User: What is the target, and where is its binding site?

Model: It is the FAD-binding FR-type domain of ferredoxin--NADP reductase A from Sorangium cellulosum. The site spans several strands, neighbouring loops and a helical stretch.

User: Here is the target sequence: PGYTEETVLEVHHWTDKLFTLKTTRSPSFRFANGQFCMMGLVVAGKPLVRAYSLASANHEETLEFFSIKVPNGPLTSRLQHIAVGETILVGKRATGTLTIG

And the starting antibody Fv: VH: QVQLVQSGAEVKKPGASVKVSCKAFGYKFIKRATHWVRQAPGQGLEWVGWIIPKFGITKYAQKFQGRVTMTRDTSISTAYMELSRLRSDDTAVYYCARGHQNQPSGALEVWGQGTMVTVSS VL: DIQMTQSPSSVSASVGDRVTIACRASQDNSGPYNWYQQRPGKAPQLLIYAADDLASGVPSRFSGSGSGTDFTLTINSLQPEDFATYYCQQRYGDMTTFGGGTKLEIK

In silico complex, binder last:
């Protein structure tokens, strides 16, 4: 699936384990409550993305993500260093429901 | 082809202002921060600040706070840097640059050709 | 405010030599470090990002390393086209700072 590039507008580190980031949003991006959004970076020339719940309302002009800081996590070990003005990848389509046993 | 094309050289007197332009080609200008970096003759690189075109959000290096204004015109994919109350030590080549794509590196990946600004009486 | 100190300020070396350039940050802020090459009369070009990753099209004779406050750029088997000035750079928060530069002269 395709990705858009979105610009980081705010980064807030709440604890040594949790941070949030706010980004631009494609005008065409849509999601339903309870769906996940693929988000990530380019690593070694390839997309590295994970599913994230959105913290923002569907009507807002921006997207907001919560992320934990996993010390050896392949995405979050990099993503935690993101700064305002840098870009991330956001999936163009919302992911369906995650079913957990 | 991704590139940044800057306005031509300027000669100014002390106390004047200069406005340098930087036109983006080949990428979504509105979605990417544009940085400004200067280099005085024979000297190193000095970061001036950045602008995020979508909302016009800026950040300036402390040294330039109060004298620099960064703006943009998204309809023509162009960023501007205006420096006021010019002094002779503002003589430099002024570069615009775009940040590294989808990397939390802080790196400046694409650079304009530079604009020489000479401040002399 | 973070200061970046590069050493040496200049170095003269022969084709085929191994050259190492050092950069030290005044504080450890865990921010990423990057290296640029600037040839005379040209804009800088990104060489290495995030301490040790080569930018697109950069030859493998260039490598970077380091952590904390001490970072190095190494050029193995120096080539004539490597005549340039090299800058380190760190982003800390939403601010950026550059080292003073190292001029590499090739005989």

How should I read your answers?

Model: All structures and binding changes are computed, not measured. H: and L: mark the antibody's heavy and light chains, and unprefixed residues are the target's. Numbering is sequential along each chain. Each candidate is built on and compared with the incumbent, the best design so far.

User: In CDR-H3, H:Pro104 rests against Leu41, Arg78, His81 and Ile82. Is H:Pro104→Leu affinity-enhancing, affinity-reducing or neutral?

Model: Strongly affinity-reducing, by prediction, so the starting design stays. No reliable pose emerges. Proline's ring may hold the loop in a shape that leucine cannot maintain.

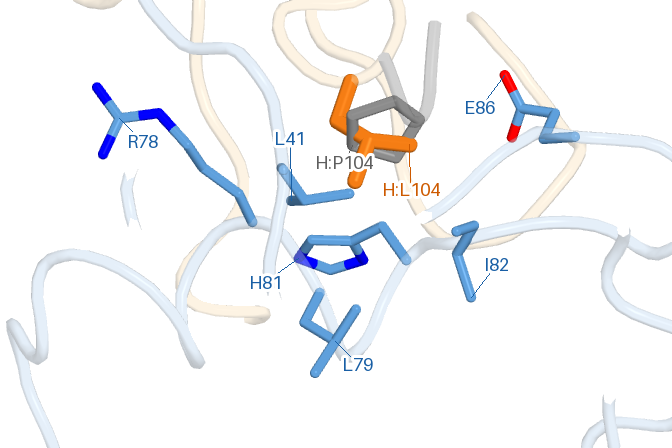
H:Pro104→Leu, with the old side chain gray, the new one orange, and target residues including Leu41, Arg78 and Ile82 blue. Only one of the repeated predictions is pictured each time, with dashes for its possible hydrogen bonds; the discussion ignores those that don't recur across predictions.

User: H:Ile52 in CDR-H2 contacts Thr7 and Gly85, while the backbone of H:Gly106 in CDR-H3 hydrogen-bonds to Glu86. Rate H:Ile52→Ser with H:Gly106→Arg as positive, negative or null for affinity.

Model: Negative, as modelled, and neither edit is kept. The placement is uncertain. Serine may give up nonpolar packing, or arginine may crowd the loop.

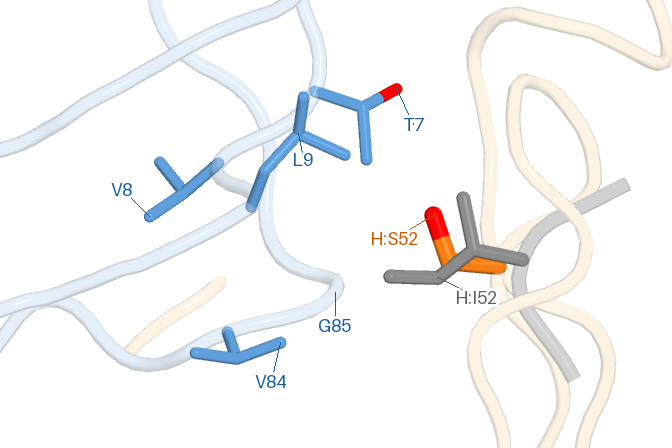
H:Ile52→Ser, overlaid on the earlier design's pose beside Thr7, Leu9 and Gly85.

User: H:Asn102 in CDR-H3 hydrogen-bonds with Glu5, Thr87 and the Val42 backbone, and touches Leu89. L:Gly93 in CDR-L3 grazes Ala83. Is H:Asn102→Arg with L:Gly93→Ala enhancing, neutral or detrimental?

Model: Predicted to be severely detrimental, so the incumbent stands. There is no dependable pose, but arginine may be too bulky where the loop meets the target's strands. The alanine could also contribute.

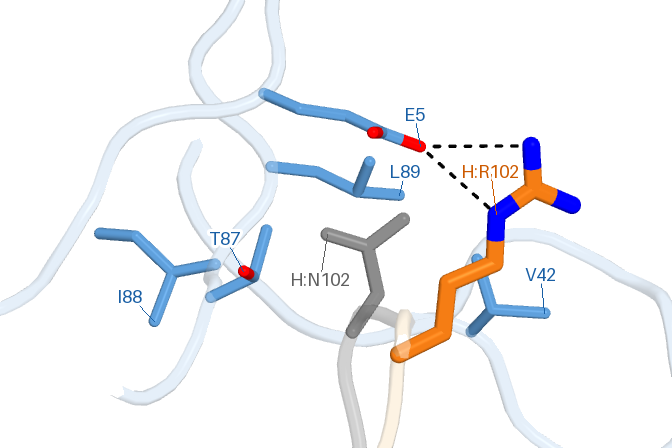
H:Asn102→Arg near Glu5, Val42, Thr87 and Leu89.

User: H:Ile52 meets Thr7 and Gly85, and its loop neighbour H:Phe55 lies against Leu9. Is H:Ile52→Leu with H:Phe55→Tyr an improvement or a regression?

Model: Neither; predicted binding is on par, and the incumbent stays. Both replacements keep those contacts, probably because one remains aliphatic and the other aromatic.

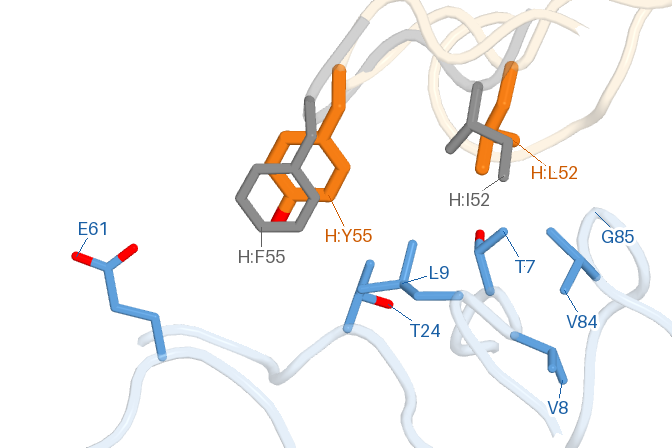
H:Ile52→Leu and H:Phe55→Tyr beside Thr7, Leu9 and Gly85.

User: H:Lys31 in CDR-H1 forms a salt bridge with Glu6 and hydrogen bonds with Thr7 and the Glu5 backbone. H:Asn102 engages Glu5, Val42, Thr87 and Leu89. Choose a label for H:Lys31→Arg with H:Asn102→Gly: beneficial, detrimental or neutral.

Model: Beneficial in the prediction, making this candidate the incumbent. H:Arg31 keeps the Glu6 and Thr7 bonds and lies along Glu6, Thr24 and Ser26. H:Gly102 bonds to Glu5, Val42 and Thr87 through backbone alone. Elsewhere, H:Lys54 gains a salt bridge with Glu61, and H:Phe55 reaches Thr62. Arginine's broader surface and glycine's flexibility may both help, but their effects cannot be separated.

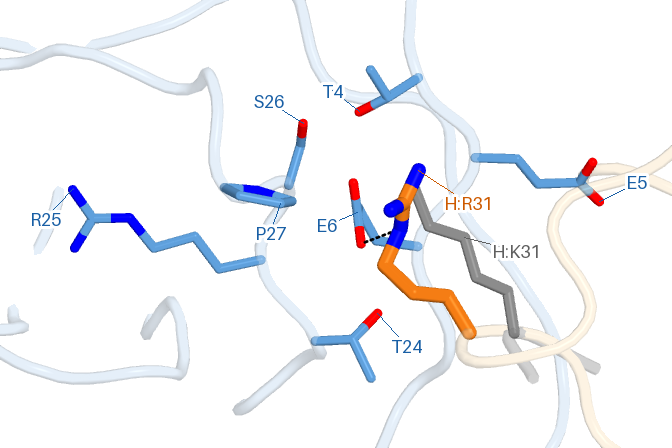
H:Lys31→Arg with Glu6, Thr24 and Ser26.

User: H:Gln103 in CDR-H3 now only brushes Val42, Ile82, Glu86 and Thr87. Would dropping H:Gln103→Phe mean missing a better binder?

Model: No, drop it; predicted binding declines sharply, with no trustworthy pose. Such light contacts hardly explain the loss, though a rigid aromatic ring may not fit where flexible, polar glutamine does.

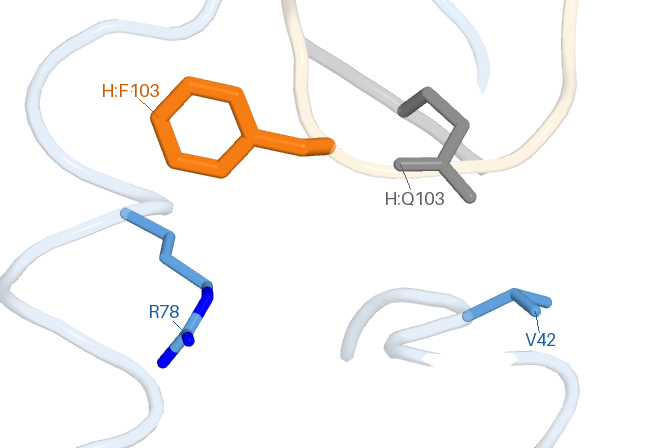
H:Gln103→Phe near Val42 and Arg78.

User: H:Phe55 touches Leu9 and Thr62, and H:Pro104 touches Leu41 and Ile82. Classify H:Phe55→Tyr with H:Pro104→Leu as affinity-enhancing, affinity-reducing or neutral.

Model: Computed to be strongly affinity-reducing, so neither is adopted. The pose is unresolved. Losing proline is the likelier cause, since that edit fares badly alone, whereas the tyrosine is tolerated in another pairing.

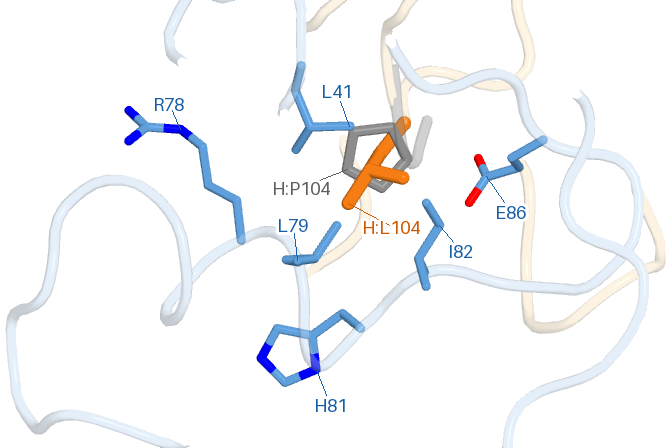
H:Pro104→Leu among Leu41, Arg78, His81 and Ile82.

User: H:Gln101 in CDR-H3 leans on Glu5 and hydrogen-bonds to it. Rate H:Gln101→Arg as positive, negative or null.

Model: Positive for predicted affinity, and the edit joins the incumbent. H:Arg101 forms a salt bridge with Glu5 and reaches Val42 and Leu89. Its charge probably complements the carboxylate, while its longer chain adds packing.

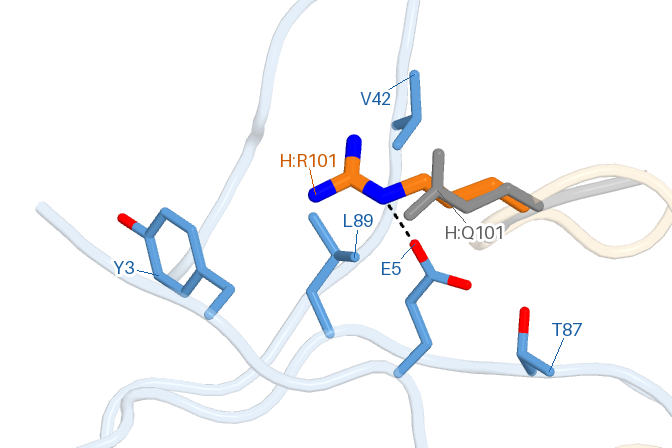
H:Gln101→Arg beside Glu5, Val42 and Leu89.

User: H:Phe55 still meets Leu9 and Thr62, and H:Gln103 now shares a backbone hydrogen bond with Thr87. Is H:Phe55→Leu with H:Gln103→Glu enhancing, neutral or detrimental?

Model: Heavily detrimental, as predicted without a settled pose, and the incumbent remains. Leucine may cover Leu9 less well, and glutamate may be repelled by an acidic surface bearing Glu5 and Glu86.

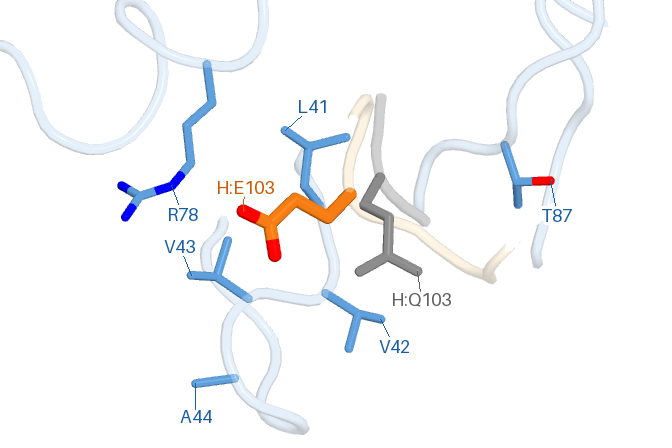
H:Gln103→Glu near Val42, Arg78 and Thr87.

User: H:Ser105 in CDR-H3 skims Glu86, and L:Asp94 in CDR-L3 skims Val84. Is H:Ser105→Tyr with L:Asp94→Tyr an improvement or a regression?

Model: A predicted improvement, and both carry forward. H:Tyr105 settles against His81, while L:Tyr94 has no consistent target contact. H:Trp50 gains Gly85, H:Pro104 regains Arg78, and H:Gln103 bonds to the Val42 backbone. Packing lapses between H:Ile52 and Gly85, H:Lys54 and Thr24, and H:Arg101 and Leu89. The ring against His81 is a plausible cause, but removing aspartate's charge could matter too.

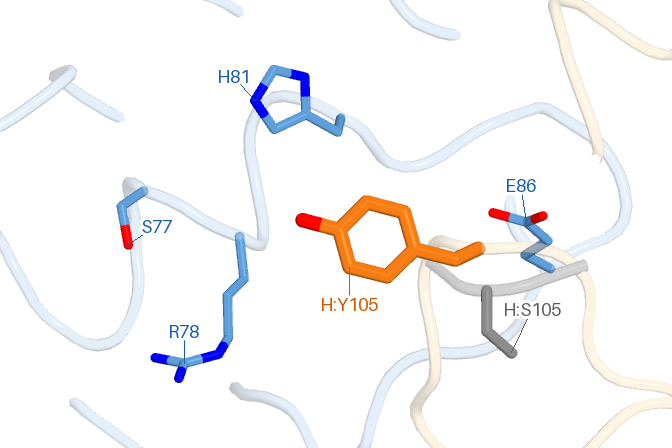
H:Ser105→Tyr with Ser77, Arg78, His81 and Glu86.

User: H:Arg31 pairs with Glu6, contacts Thr24 and Ser26, and bonds to Thr7 through its backbone. Label H:Arg31→Tyr beneficial, detrimental or neutral.

Model: Detrimental to modelled binding, so arginine stays. Tyrosine keeps the Thr7 bond and touches Thr24 and Pro27, but the salt bridge disappears, as does the packing of H:Arg32 against Glu5. Positive charge seems worth more here than an aromatic surface.

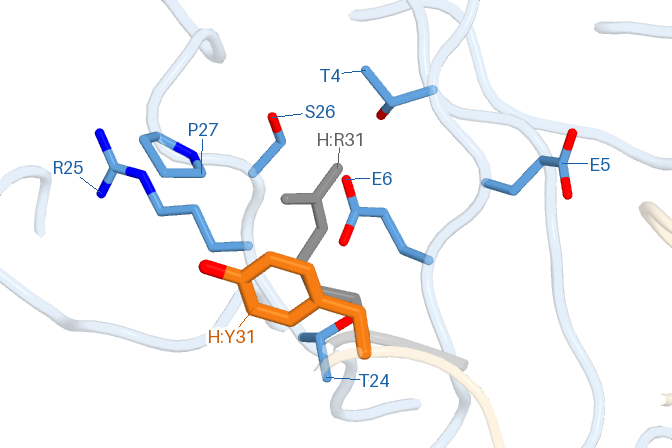
H:Arg31→Tyr beside Glu6, Thr24, Ser26 and Pro27.

User: L:Arg91 in CDR-L3 forms a salt bridge with Glu86, bonds to the His81 backbone and touches Ala83. Would dropping L:Arg91→Tyr mean missing a better binder?

Model: No, drop it; expected binding falls steeply, and the candidate cannot be placed reliably. Neutral tyrosine probably cannot replace a group that serves both a carboxylate and the backbone.

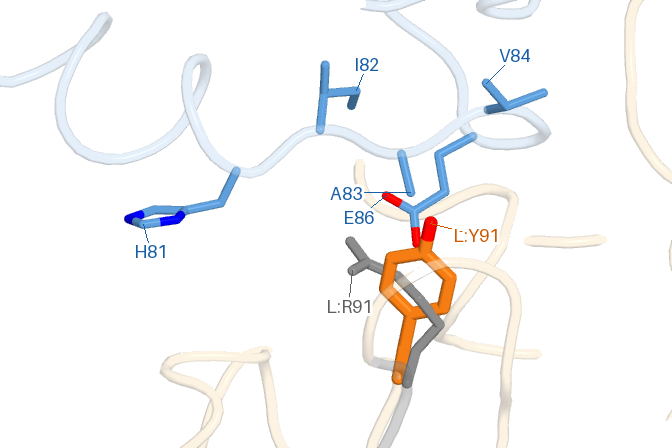
L:Arg91→Tyr, overlaid on the earlier design's pose near His81, Ala83 and Glu86.

User: The H:Gly102 backbone bonds to Val42 and Thr87, and L:Asp53 in CDR-L2 just reaches Ala44. Is H:Gly102→Met with L:Asp53→Leu affinity-enhancing, affinity-reducing or neutral?

Model: Greatly affinity-reducing in the prediction, leaving the incumbent unchanged. No clear pose results. Like arginine earlier, methionine may crowd the backbone's close approach, though neither is tested alone.

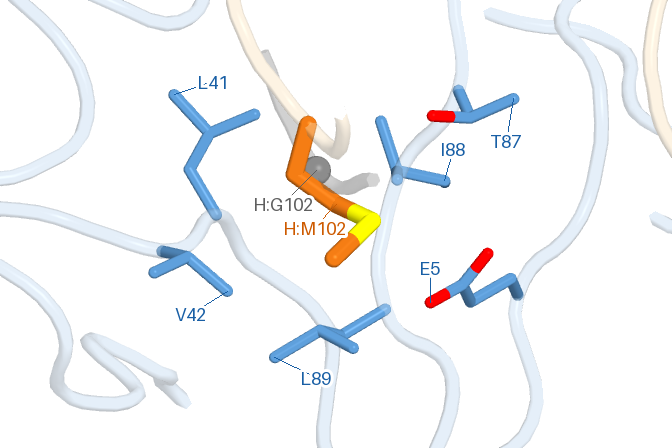
H:Gly102→Met among Glu5, Val42, Thr87 and Leu89.

User: H:Ile52 now rests on Thr7 and Leu9, while H:Arg101 pairs with Glu5 and touches Val42. Rate H:Ile52→Gln with H:Arg101→Ser as positive, negative or null.

Model: Strongly negative, as computed, so both are set aside. The new contacts are uncertain, but serine cannot form the salt bridge, and polar glutamine probably suits Leu9 poorly.

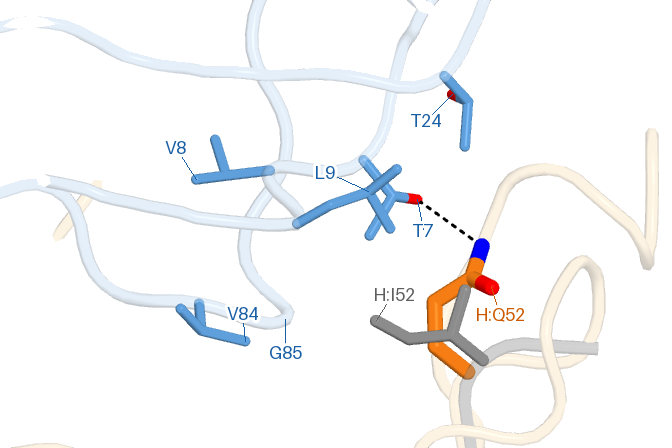
H:Ile52→Gln near Thr7, Leu9 and Gly85.

User: H:Phe55 covers Leu9 and Thr62, and H:Pro104 meets Leu41, Arg78 and Ile82. Is H:Phe55→Leu with H:Pro104→Leu enhancing, neutral or detrimental?

Model: Highly detrimental to predicted affinity, and the incumbent holds. H:Leu55 only grazes Leu9, while H:Leu104 keeps proline's partners. H:Arg101 loses Val42, and H:Gln103 loses its backbone bond with Thr87. This suggests that proline shapes the loop, although thinner packing at H:Leu55 may share the blame.

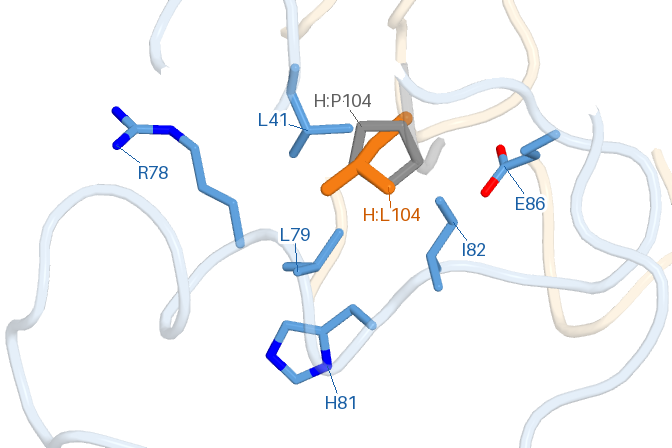
H:Pro104→Leu with Leu41, Arg78 and Ile82.

User: Which design comes out best overall?

Model: The one carrying H:Lys31→Arg, H:Gln101→Arg, H:Asn102→Gly, H:Ser105→Tyr and L:Asp94→Tyr. It is predicted to bind far better than the start, with a confidently modelled interface.

Its sequence is: VH: QVQLVQSGAEVKKPGASVKVSCKAFGYKFIRRATHWVRQAPGQGLEWVGWIIPKFGITKYAQKFQGRVTMTRDTSISTAYMELSRLRSDDTAVYYCARGHRGQPYGALEVWGQGTMVTVSS VL: DIQMTQSPSSVSASVGDRVTIACRASQDNSGPYNWYQQRPGKAPQLLIYAADDLASGVPSRFSGSGSGTDFTLTINSLQPEDFATYYCQQRYGYMTTFGGGTKLEIK

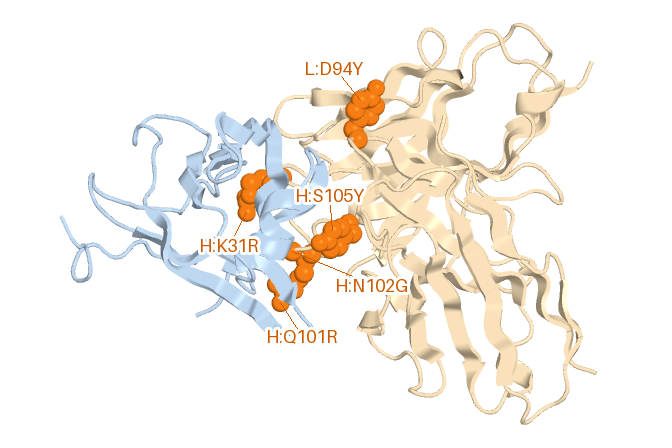
The whole final complex, with the target pale blue, the binder pale orange and side chains that differ from the start as orange spheres.

User: What does this target want from a binder?

Model: The predictions favor positive side chains facing its glutamates: H:Arg31 at Glu6, H:Arg32 and H:Arg101 at Glu5, H:Lys54 at Glu61, and L:Arg91 at Glu86. Single edits support this for H:Arg31, H:Arg101 and L:Arg91.

They also favor a CDR-H3 lying close to Val42, Glu86 and Thr87, with small H:Gly102 and H:Gly106, neutral polar H:Gln103 and rigid H:Pro104. Aliphatic H:Ile52 and aromatic H:Phe55 cover the Leu9 patch, where leucine and tyrosine together do about as well. H:Trp50 covers Val84 and Gly85, and H:Tyr105 meets His81, though its benefit is not isolated.

They disfavor replacing that proline, putting phenylalanine in place of H:Gln103, or trading the salt bridges of H:Arg31 and L:Arg91 for tyrosine. Less certainly, paired edits argue against long side chains at H:Gly102 or H:Gly106, polar ones at H:Ile52, leucine at H:Phe55 and negative charge at H:Gln103.